Editing a nanobody against an HTH asnC-type domain-containing protein

The nanobody covered two helices and an adjoining loop on its target, an HTH asnC-type domain-containing protein, a surface where small hydrophobic patches lay among charged side chains. All structures, gains, losses and neutral results here were computed, not measured.

Target sequence: MSQKLDEIDRKIIEALQKDARTPFTEIGKELGISDATVHFRVKKMIKAGAIKKYTVVVDKGVYESQVFCYMLIKVKHGKIDEISKQLVAMERVNMVQEVHGSNDIVIKIGATNLEELRNTIAMIQENSNITTSEYLTILKTWKE

Starting nanobody, numbered sequentially rather than by an antibody scheme: EVQLVESGGGLVQAGGSLRLSCVASGIDEFYDSIAWYRQPPGNERDWVATIKDEEIYYADSVKGRFTVSRDNAKNTLYLQMNSLEPEDTATYYCWDDYYGIWGQGTLVTVSS

A model of the two together, with the target as the first chain:
Amino acid sequence: MSQKLDEIDRKIIEALQKDARTPFTEIGKELGISDATVHFRVKKMIKAGAIKKYTVVVDKGVYESQVFCYMLIKVKHGKIDEISKQLVAMERVNMVQEVHGSNDIVIKIGATNLEELRNTIAMIQENSNITTSEYLTILKTWKE
Amino acid sequence: EVQLVESGGGLVQAGGSLRLSCVASGIDEFYDSIAWYRQPPGNERDWVATIKDEEIYYADSVKGRFTVSRDNAKNTLYLQMNSLEPEDTATYYCWDDYYGIWGQGTLVTVSS
Repeated sequence: MSQKLDEIDRKIIEALQKDARTPFTEIGKELGISDATVHFRVKKMIKAGAIKKYTVVVDKGVYESQVFCYMLIKVKHGKIDEISKQLVAMERVNMVQEVHGSNDIVIKIGATNLEELRNTIAMIQENSNITTSEYLTILKTWKE
Repeated sequence: EVQLVESGGGLVQAGGSLRLSCVASGIDEFYDSIAWYRQPPGNERDWVATIKDEEIYYADSVKGRFTVSRDNAKNTLYLQMNSLEPEDTATYYCWDDYYGIWGQGTLVTVSS
């Protein structure tokens, strides 16, 4: 736990960020180390939480949620953590943030159409710890 | 076509245990996130627990007493309920997040 990422670790991460399927033998050749060393370092980084997960980026024209909504939520006193756990587990909830202000939680919902969005909102409201909610359907994103 | 059927509910004394099952039909396996909810008599439906991939999330009121598991070969989600209390009395529902469907519910009554 006292060890930090060294230069070799960082270069391994850079190679995997470019192509997560890059063979460890290829990474090792580039860095002048054995594939066994690469494997050990990757395993250590995963165990320590420095590498969290592997994922894919897909063509938006083939696979993309088409409607988005922010939902502003007030919850019963002391229930923010519980609601947040429920929301994190929901497939169509893309963002869960605890906030300070007139609301307690802000989420972003992504759905393929308005009916699916409506059903997701109704599903979230199936929690008695939510006292009020407001919905902000995103009409256009000018900058991300 | 896709249906969820809960079972295993009944009358049990406080401190007792029950195991609920949710069987999916019309699919080969649970696809993504599956959850348990409950509706106490005269109240709104509340979240109990969710299993998503390998992560399991529990409501505070059931954590440490309830355990979720699933058997993908049988398309079945389980809820093991231990140390039951009268406030656990509710109709328990299974929810499939991918299909957006509820089961019919199974009644659990915990007597004092």

In the starting model, the binder's framework lay against target Glu82, Lys85, Gln86 and Met123. CDR2 covered target Val88 and Ala89 at the end of one helix, and CDR3 met the following loop at Glu91 and Arg92. Each trial was compared with the baseline, the best design up to that point.

Trial 1 changed binder Tyr98 to Arg in CDR3, where the tyrosine had only grazed target Arg92. The calculation favored the edit, and it joined the baseline. Arg98 made a backbone hydrogen bond to target Arg92, so the benefit may have come from a better seated loop, even though binder Asp97 now lay near the like charge of target Glu91.

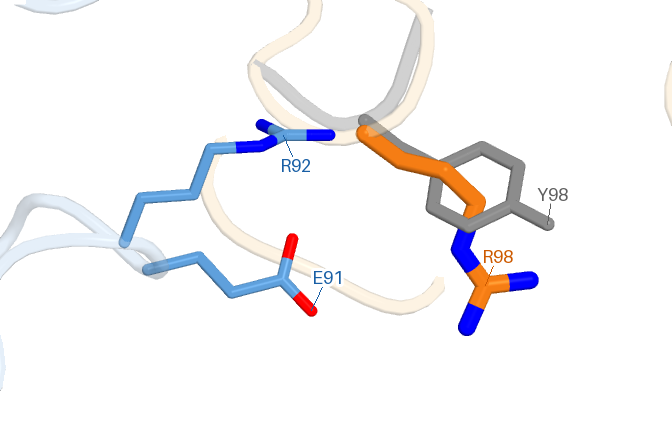
Binder Tyr98 (gray) to Arg (orange), with target Glu91 and Arg92 in blue. These views use one predicted model apiece and draw its polar contacts as dashes; the text goes by what most predictions agree on, which may be fewer bonds.

Trial 2 changed binder Tyr58 to Gln, at a CDR2 position in marginal contact with target Lys85. Predicted affinity held steady, and the baseline stayed. Glutamine's contact was just as faint, suggesting that the ring had contributed little.

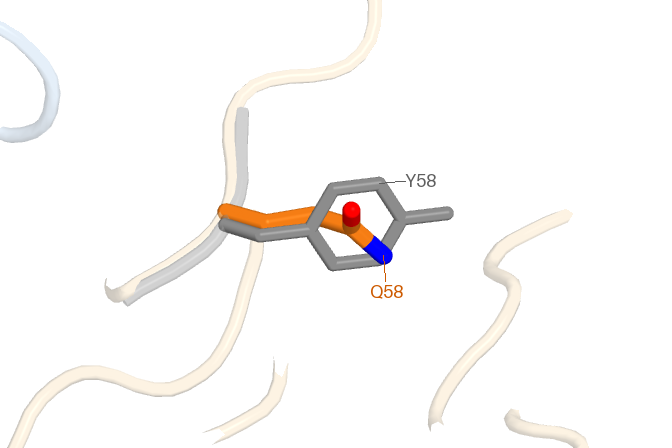
Binder Tyr58 to Gln, with no target residue near enough to draw.

Trial 3 changed binder Asp32 to Glu in CDR1, close to the equally negative target Glu91. The variant scored level with the baseline and was dropped. The longer acid preserved the same unfavorable pairing.

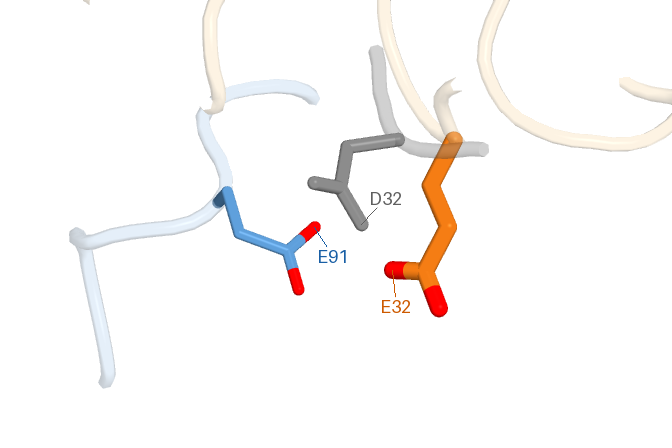
Binder Asp32 to Glu, beside target Glu91.

Trial 4 reversed that charge near target Glu91, taking binder Asp32 to Arg. The calculation again had no preference, so Asp32 remained. The like-charge pairings of Glu91 with binder positions 32 and 97 disappeared, but arginine scarcely reached the glutamate and formed no salt bridge.

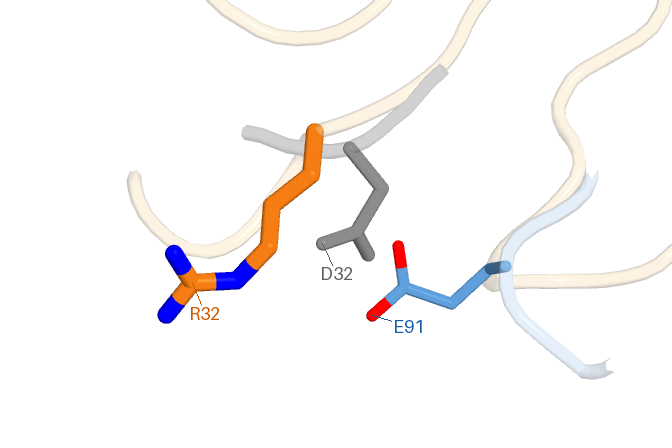
Binder Asp32 to Arg, beside target Glu91.

Trial 5 combined binder Tyr57 to Phe with Asp97 to Gly. Tyr57 in CDR2 had rested on target Val88 and Ala89. Asp97 in CDR3 had hydrogen bonded to the backbone of target Glu91 and held Arg92 through both a salt bridge and a backbone hydrogen bond. Predicted affinity fell sharply, and the model could not place the nanobody reliably. Losing the aspartate's side chain was a plausible cause, but neither edit was tested alone.

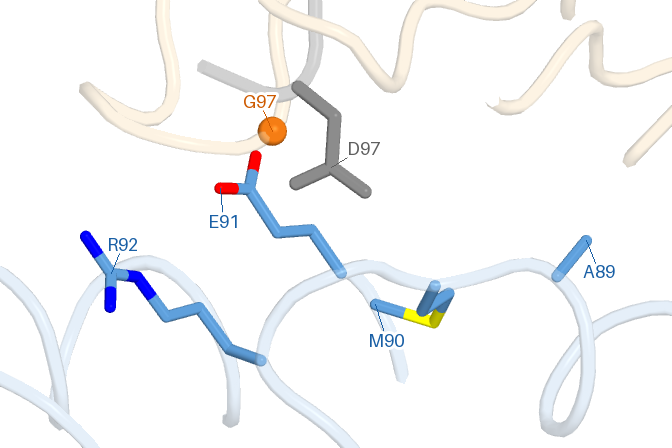
Binder Asp97 to Gly, with target Ala89 through Arg92.

Trial 6 changed binder Ala59 to Ile, at a CDR2 position that brushed target Glu82. It underperformed in silico. Isoleucine pressed against Glu82 and binder Lys52 gained a salt bridge to target Glu91, but binder Ser33 lost its hydrogen bond to the backbone of target Ala89. The added bulk may have shifted the binder enough to outweigh the new contacts.

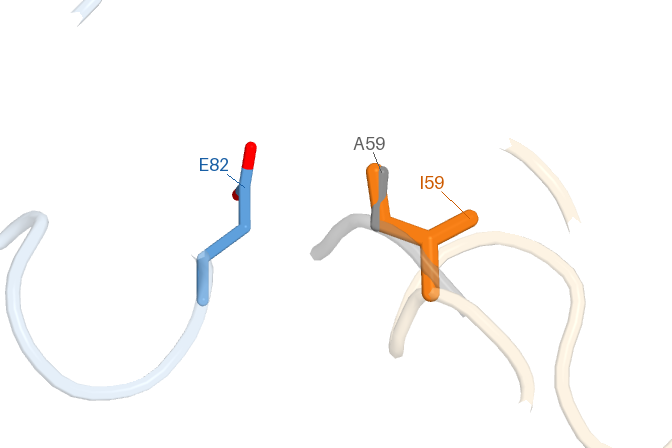
Binder Ala59 to Ile, beside target Glu82.

Trial 7 paired binder Thr50 to Ser with Tyr57 to Lys. Both old CDR2 residues had touched target Ala89, and the tyrosine also covered Val88. By the model, this variant was far less likely to bind, and no dependable complex emerged. Trimming a methyl group and trading a ring for a charge probably left the hydrophobic patch poorly covered, though each edit's share was unknown.

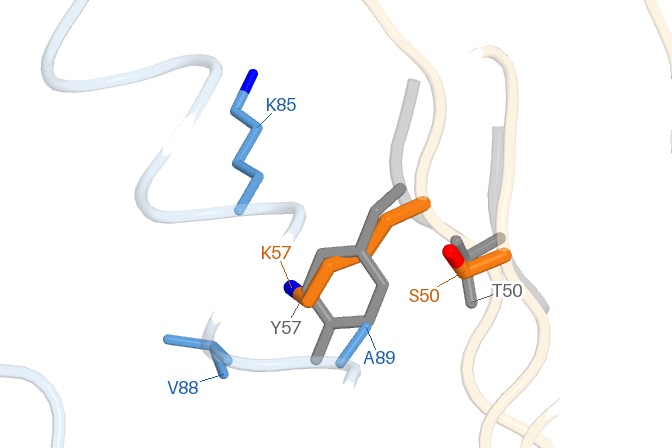
Binder Tyr57 to Lys and Thr50 to Ser, with target Lys85, Val88 and Ala89.

Trial 8 changed binder Lys52 to Trp and Tyr58 to Gln in CDR2. The lysine had leaned on target Ala89, while the tyrosine skimmed Lys85. The pair scored below the baseline. Trp52 reached both Val88 and Ala89, but Gln58 had no stable contact, and binder Asp97 lost its salt bridge to target Arg92. Since Gln58 alone had been neutral, the bulky tryptophan was the likelier cause.

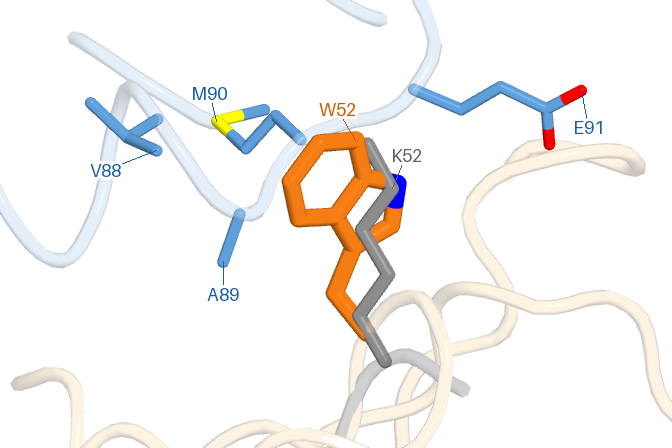
Binder Lys52 to Trp, with target Val88 through Glu91.

Trial 9 changed only binder Tyr57 to Asp, replacing the ring over target Val88 and Ala89. The calculation strongly disfavored it and gave no trustworthy placement. A short carboxylate is costly to bury against nonpolar side chains, which supported the idea that this patch needed hydrophobic cover.

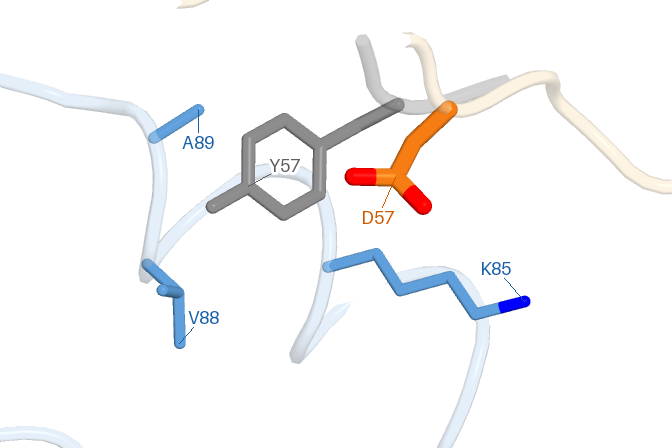
Binder Tyr57 to Asp, with target Lys85, Val88 and Ala89.

Trial 10 changed binder Asp97 to Arg, where the acid had engaged target Arg92 and the Glu91 backbone. The variant scored far below the baseline, with its position on the target uncertain. Arginine might seem a match for Glu91, but it presumably gave up a hydrogen bond acceptor and brought positive charge next to Arg92.

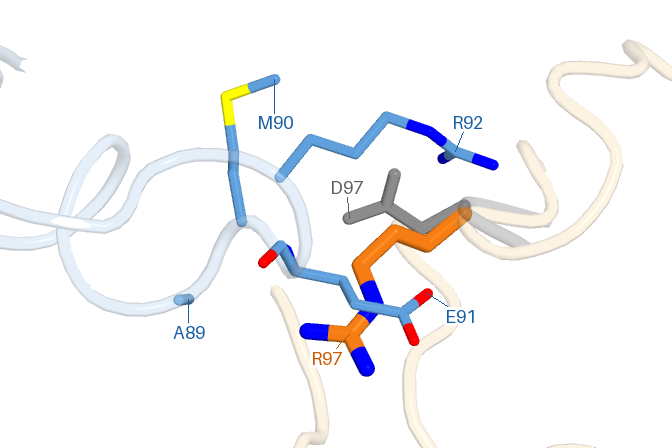
Binder Asp97 to Arg, laid onto the earlier design's pose, with target Ala89 through Arg92.

Trial 11 changed binder Asp32 to Phe, again replacing the acid near target Glu91. Predicted affinity was essentially unchanged, and the edit was not kept. Phenylalanine found no lasting contact, consistent with a tolerant position at the rim.

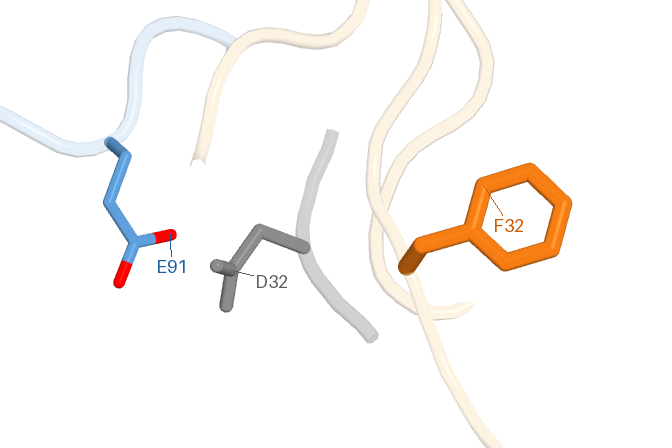
Binder Asp32 to Phe, beside target Glu91.

Trial 12 changed binder Gly100 to Phe, at a CDR3 position with no regular target contact. It outperformed the baseline in silico and was carried forward. The ring lay against target Arg92, Glu116 and Asn119, apparently filling unused space between the loop and the second helix. Even polar side chains offer carbon surfaces for a ring to cover.

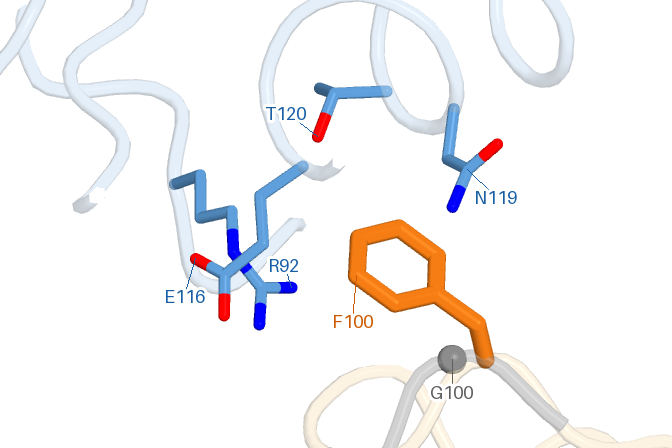
Binder Gly100 to Phe, with target Arg92, Glu116, Asn119 and Thr120.

Trial 13 changed binder Asp97 to Pro. In the new baseline, the aspartate touched target Met90 and Glu91 and kept its hydrogen bonds to Glu91 and Arg92. Predicted affinity fell steeply, leaving no reliable complex to inspect. Proline lacks both the carboxylate and a backbone NH, and it may also have distorted the loop.

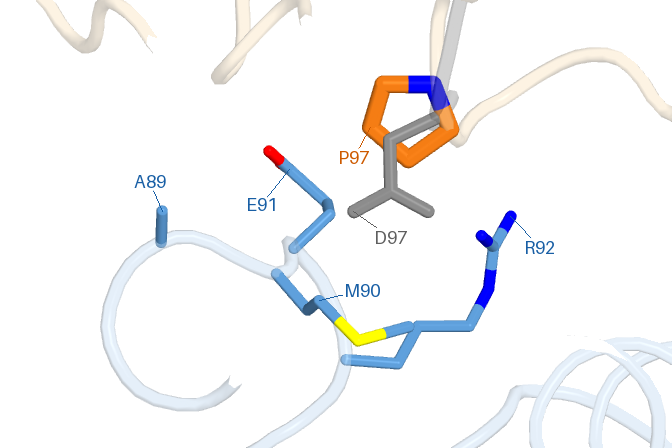
Binder Asp97 to Pro, laid onto the earlier design's pose, with target Ala89 through Arg92.

Trial 14 changed binder Tyr58 to Leu, at the fringe of target Lys85. The calculation was indifferent, and tyrosine stayed. Leucine made the same glancing contact, further evidence that this side chain mattered little.

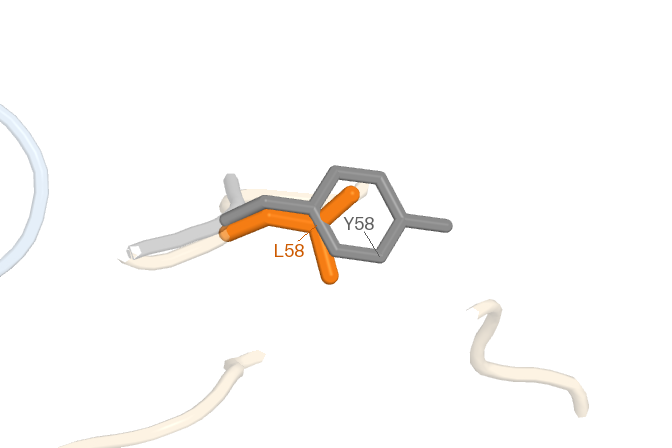
Binder Tyr58 to Leu, with no target residue near enough to draw.

Trial 15 combined binder Lys52 to Leu with Asp97 to Tyr, altering the contacts with target Ala89 and the Met90 to Arg92 loop, respectively. The model judged binding much less likely and could not settle on an arrangement. The other replacements of Asp97 pointed to its loss as the cause, although Leu52 could have contributed.

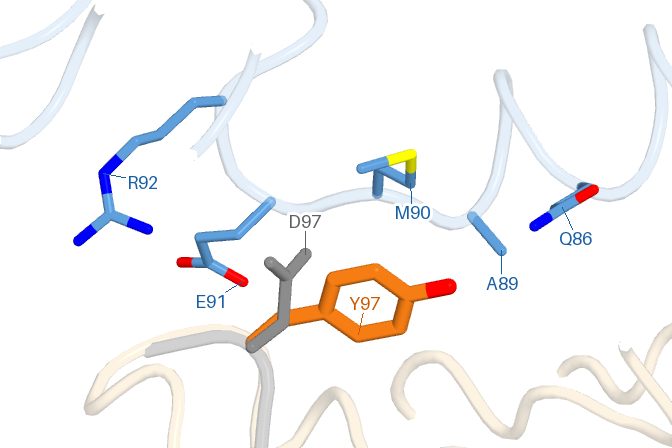
Binder Asp97 to Tyr, laid onto the earlier design's pose, with target Gln86 and Ala89 through Arg92.

Trial 16 changed binder Glu29 to Leu and Asp32 to Arg in CDR1. Glu29 had no persistent contact, and Asp32 sat near target Glu91. Predicted affinity rose, and both edits entered the baseline. Neither new residue touched the target consistently, but binder Arg98 gained packing and a salt bridge with Glu91, while binder Asp60 lost a backbone hydrogen bond to target Glu82. Removing negative charge may have helped indirectly. Arg32 had been neutral on an earlier baseline and Leu29 was never tried alone, so neither could take the credit.

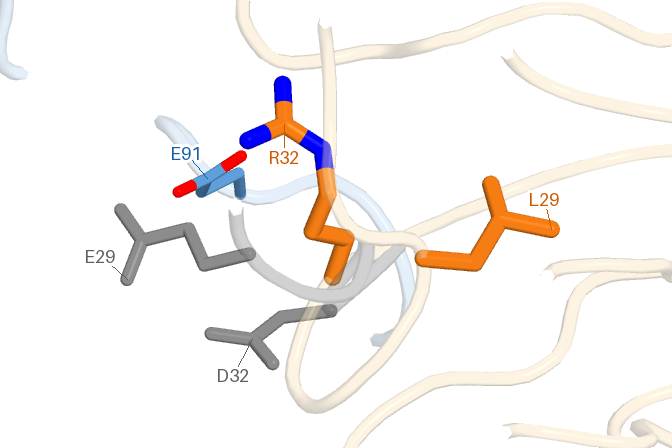
Binder Asp32 to Arg and Glu29 to Leu, with target Glu91.

Trial 17 changed binder Phe100 to Leu, replacing the ring against target Arg92, Glu116 and Asn119. The calculation disfavored it. Leucine kept the first two contacts but missed Asn119, and binder Asp97 lost its salt bridge to Arg92, although binder Asp60 regained its bond to target Glu82. The broad, flat ring probably fitted this surface better.

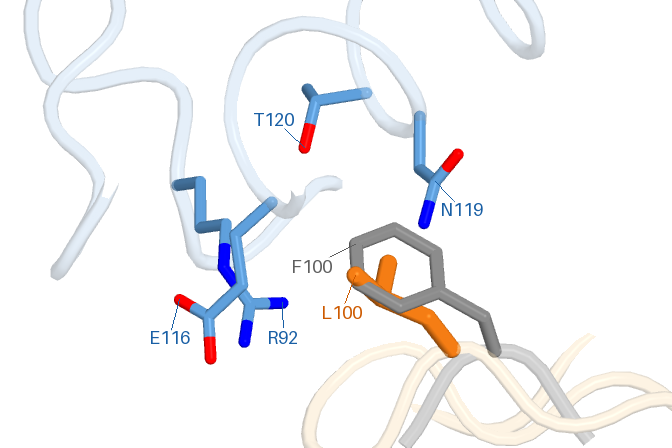
Binder Phe100 to Leu, with target Arg92, Glu116, Asn119 and Thr120.

Trial 18 changed binder Asp28 to Thr in CDR1 and Glu54 to Asp in CDR2, neither of which had a steady partner on the target. The variant scored about even with the baseline and was not kept. The replacements also stayed out of contact, which likely explained the result.

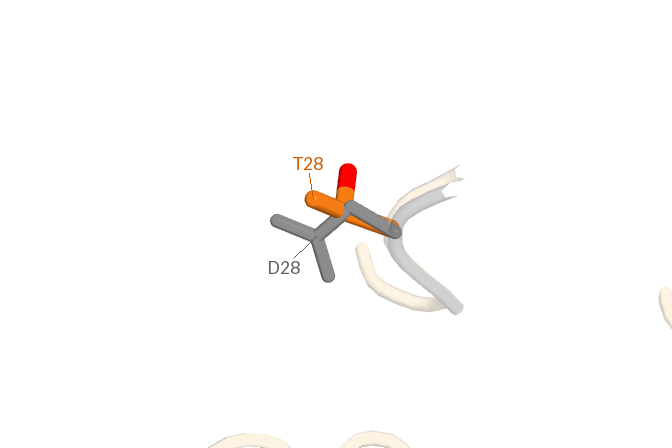
Binder Asp28 to Thr, with no target residue near enough to draw.

The best design carried Glu29 to Leu, Asp32 to Arg, Tyr98 to Arg and Gly100 to Phe. It far outperformed the start in silico, with moderate confidence in its predicted interface.

Final sequence: EVQLVESGGGLVQAGGSLRLSCVASGIDLFYRSIAWYRQPPGNERDWVATIKDEEIYYADSVKGRFTVSRDNAKNTLYLQMNSLEPEDTATYYCWDDRYFIWGQGTLVTVSS

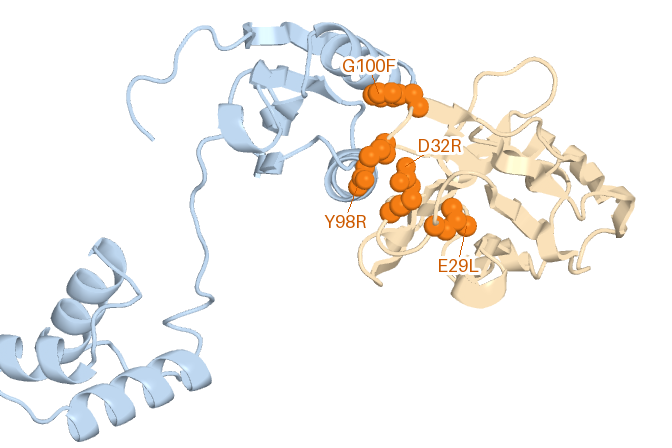
The final complex, with the target pale blue, the binder pale orange and the changed side chains as orange spheres.

Against this target, the predictions favored Asp at binder position 97 to engage the target's Glu91 backbone and Arg92, Arg at 98 to pair with Glu91, and Phe at 100 across Arg92, Glu116 and Asn119. They also favored keeping binder Tyr57 over target Val88 and Ala89, alongside binder Ser33, Thr50 and Lys52. Unedited binder residues completed the modelled interface: Tyr37, Trp95 and Trp102 on target Met123, Trp47 and Asp60 around target Glu82 and Lys85, and Arg45 paired with target Glu126.

Binder positions 32 and 58 tolerated varied side chains, and a less acidic CDR1 was favored in one combination. The predictions argued against replacing Asp97, putting charge at 57, shrinking Phe100, or adding bulk at 59 and probably 52.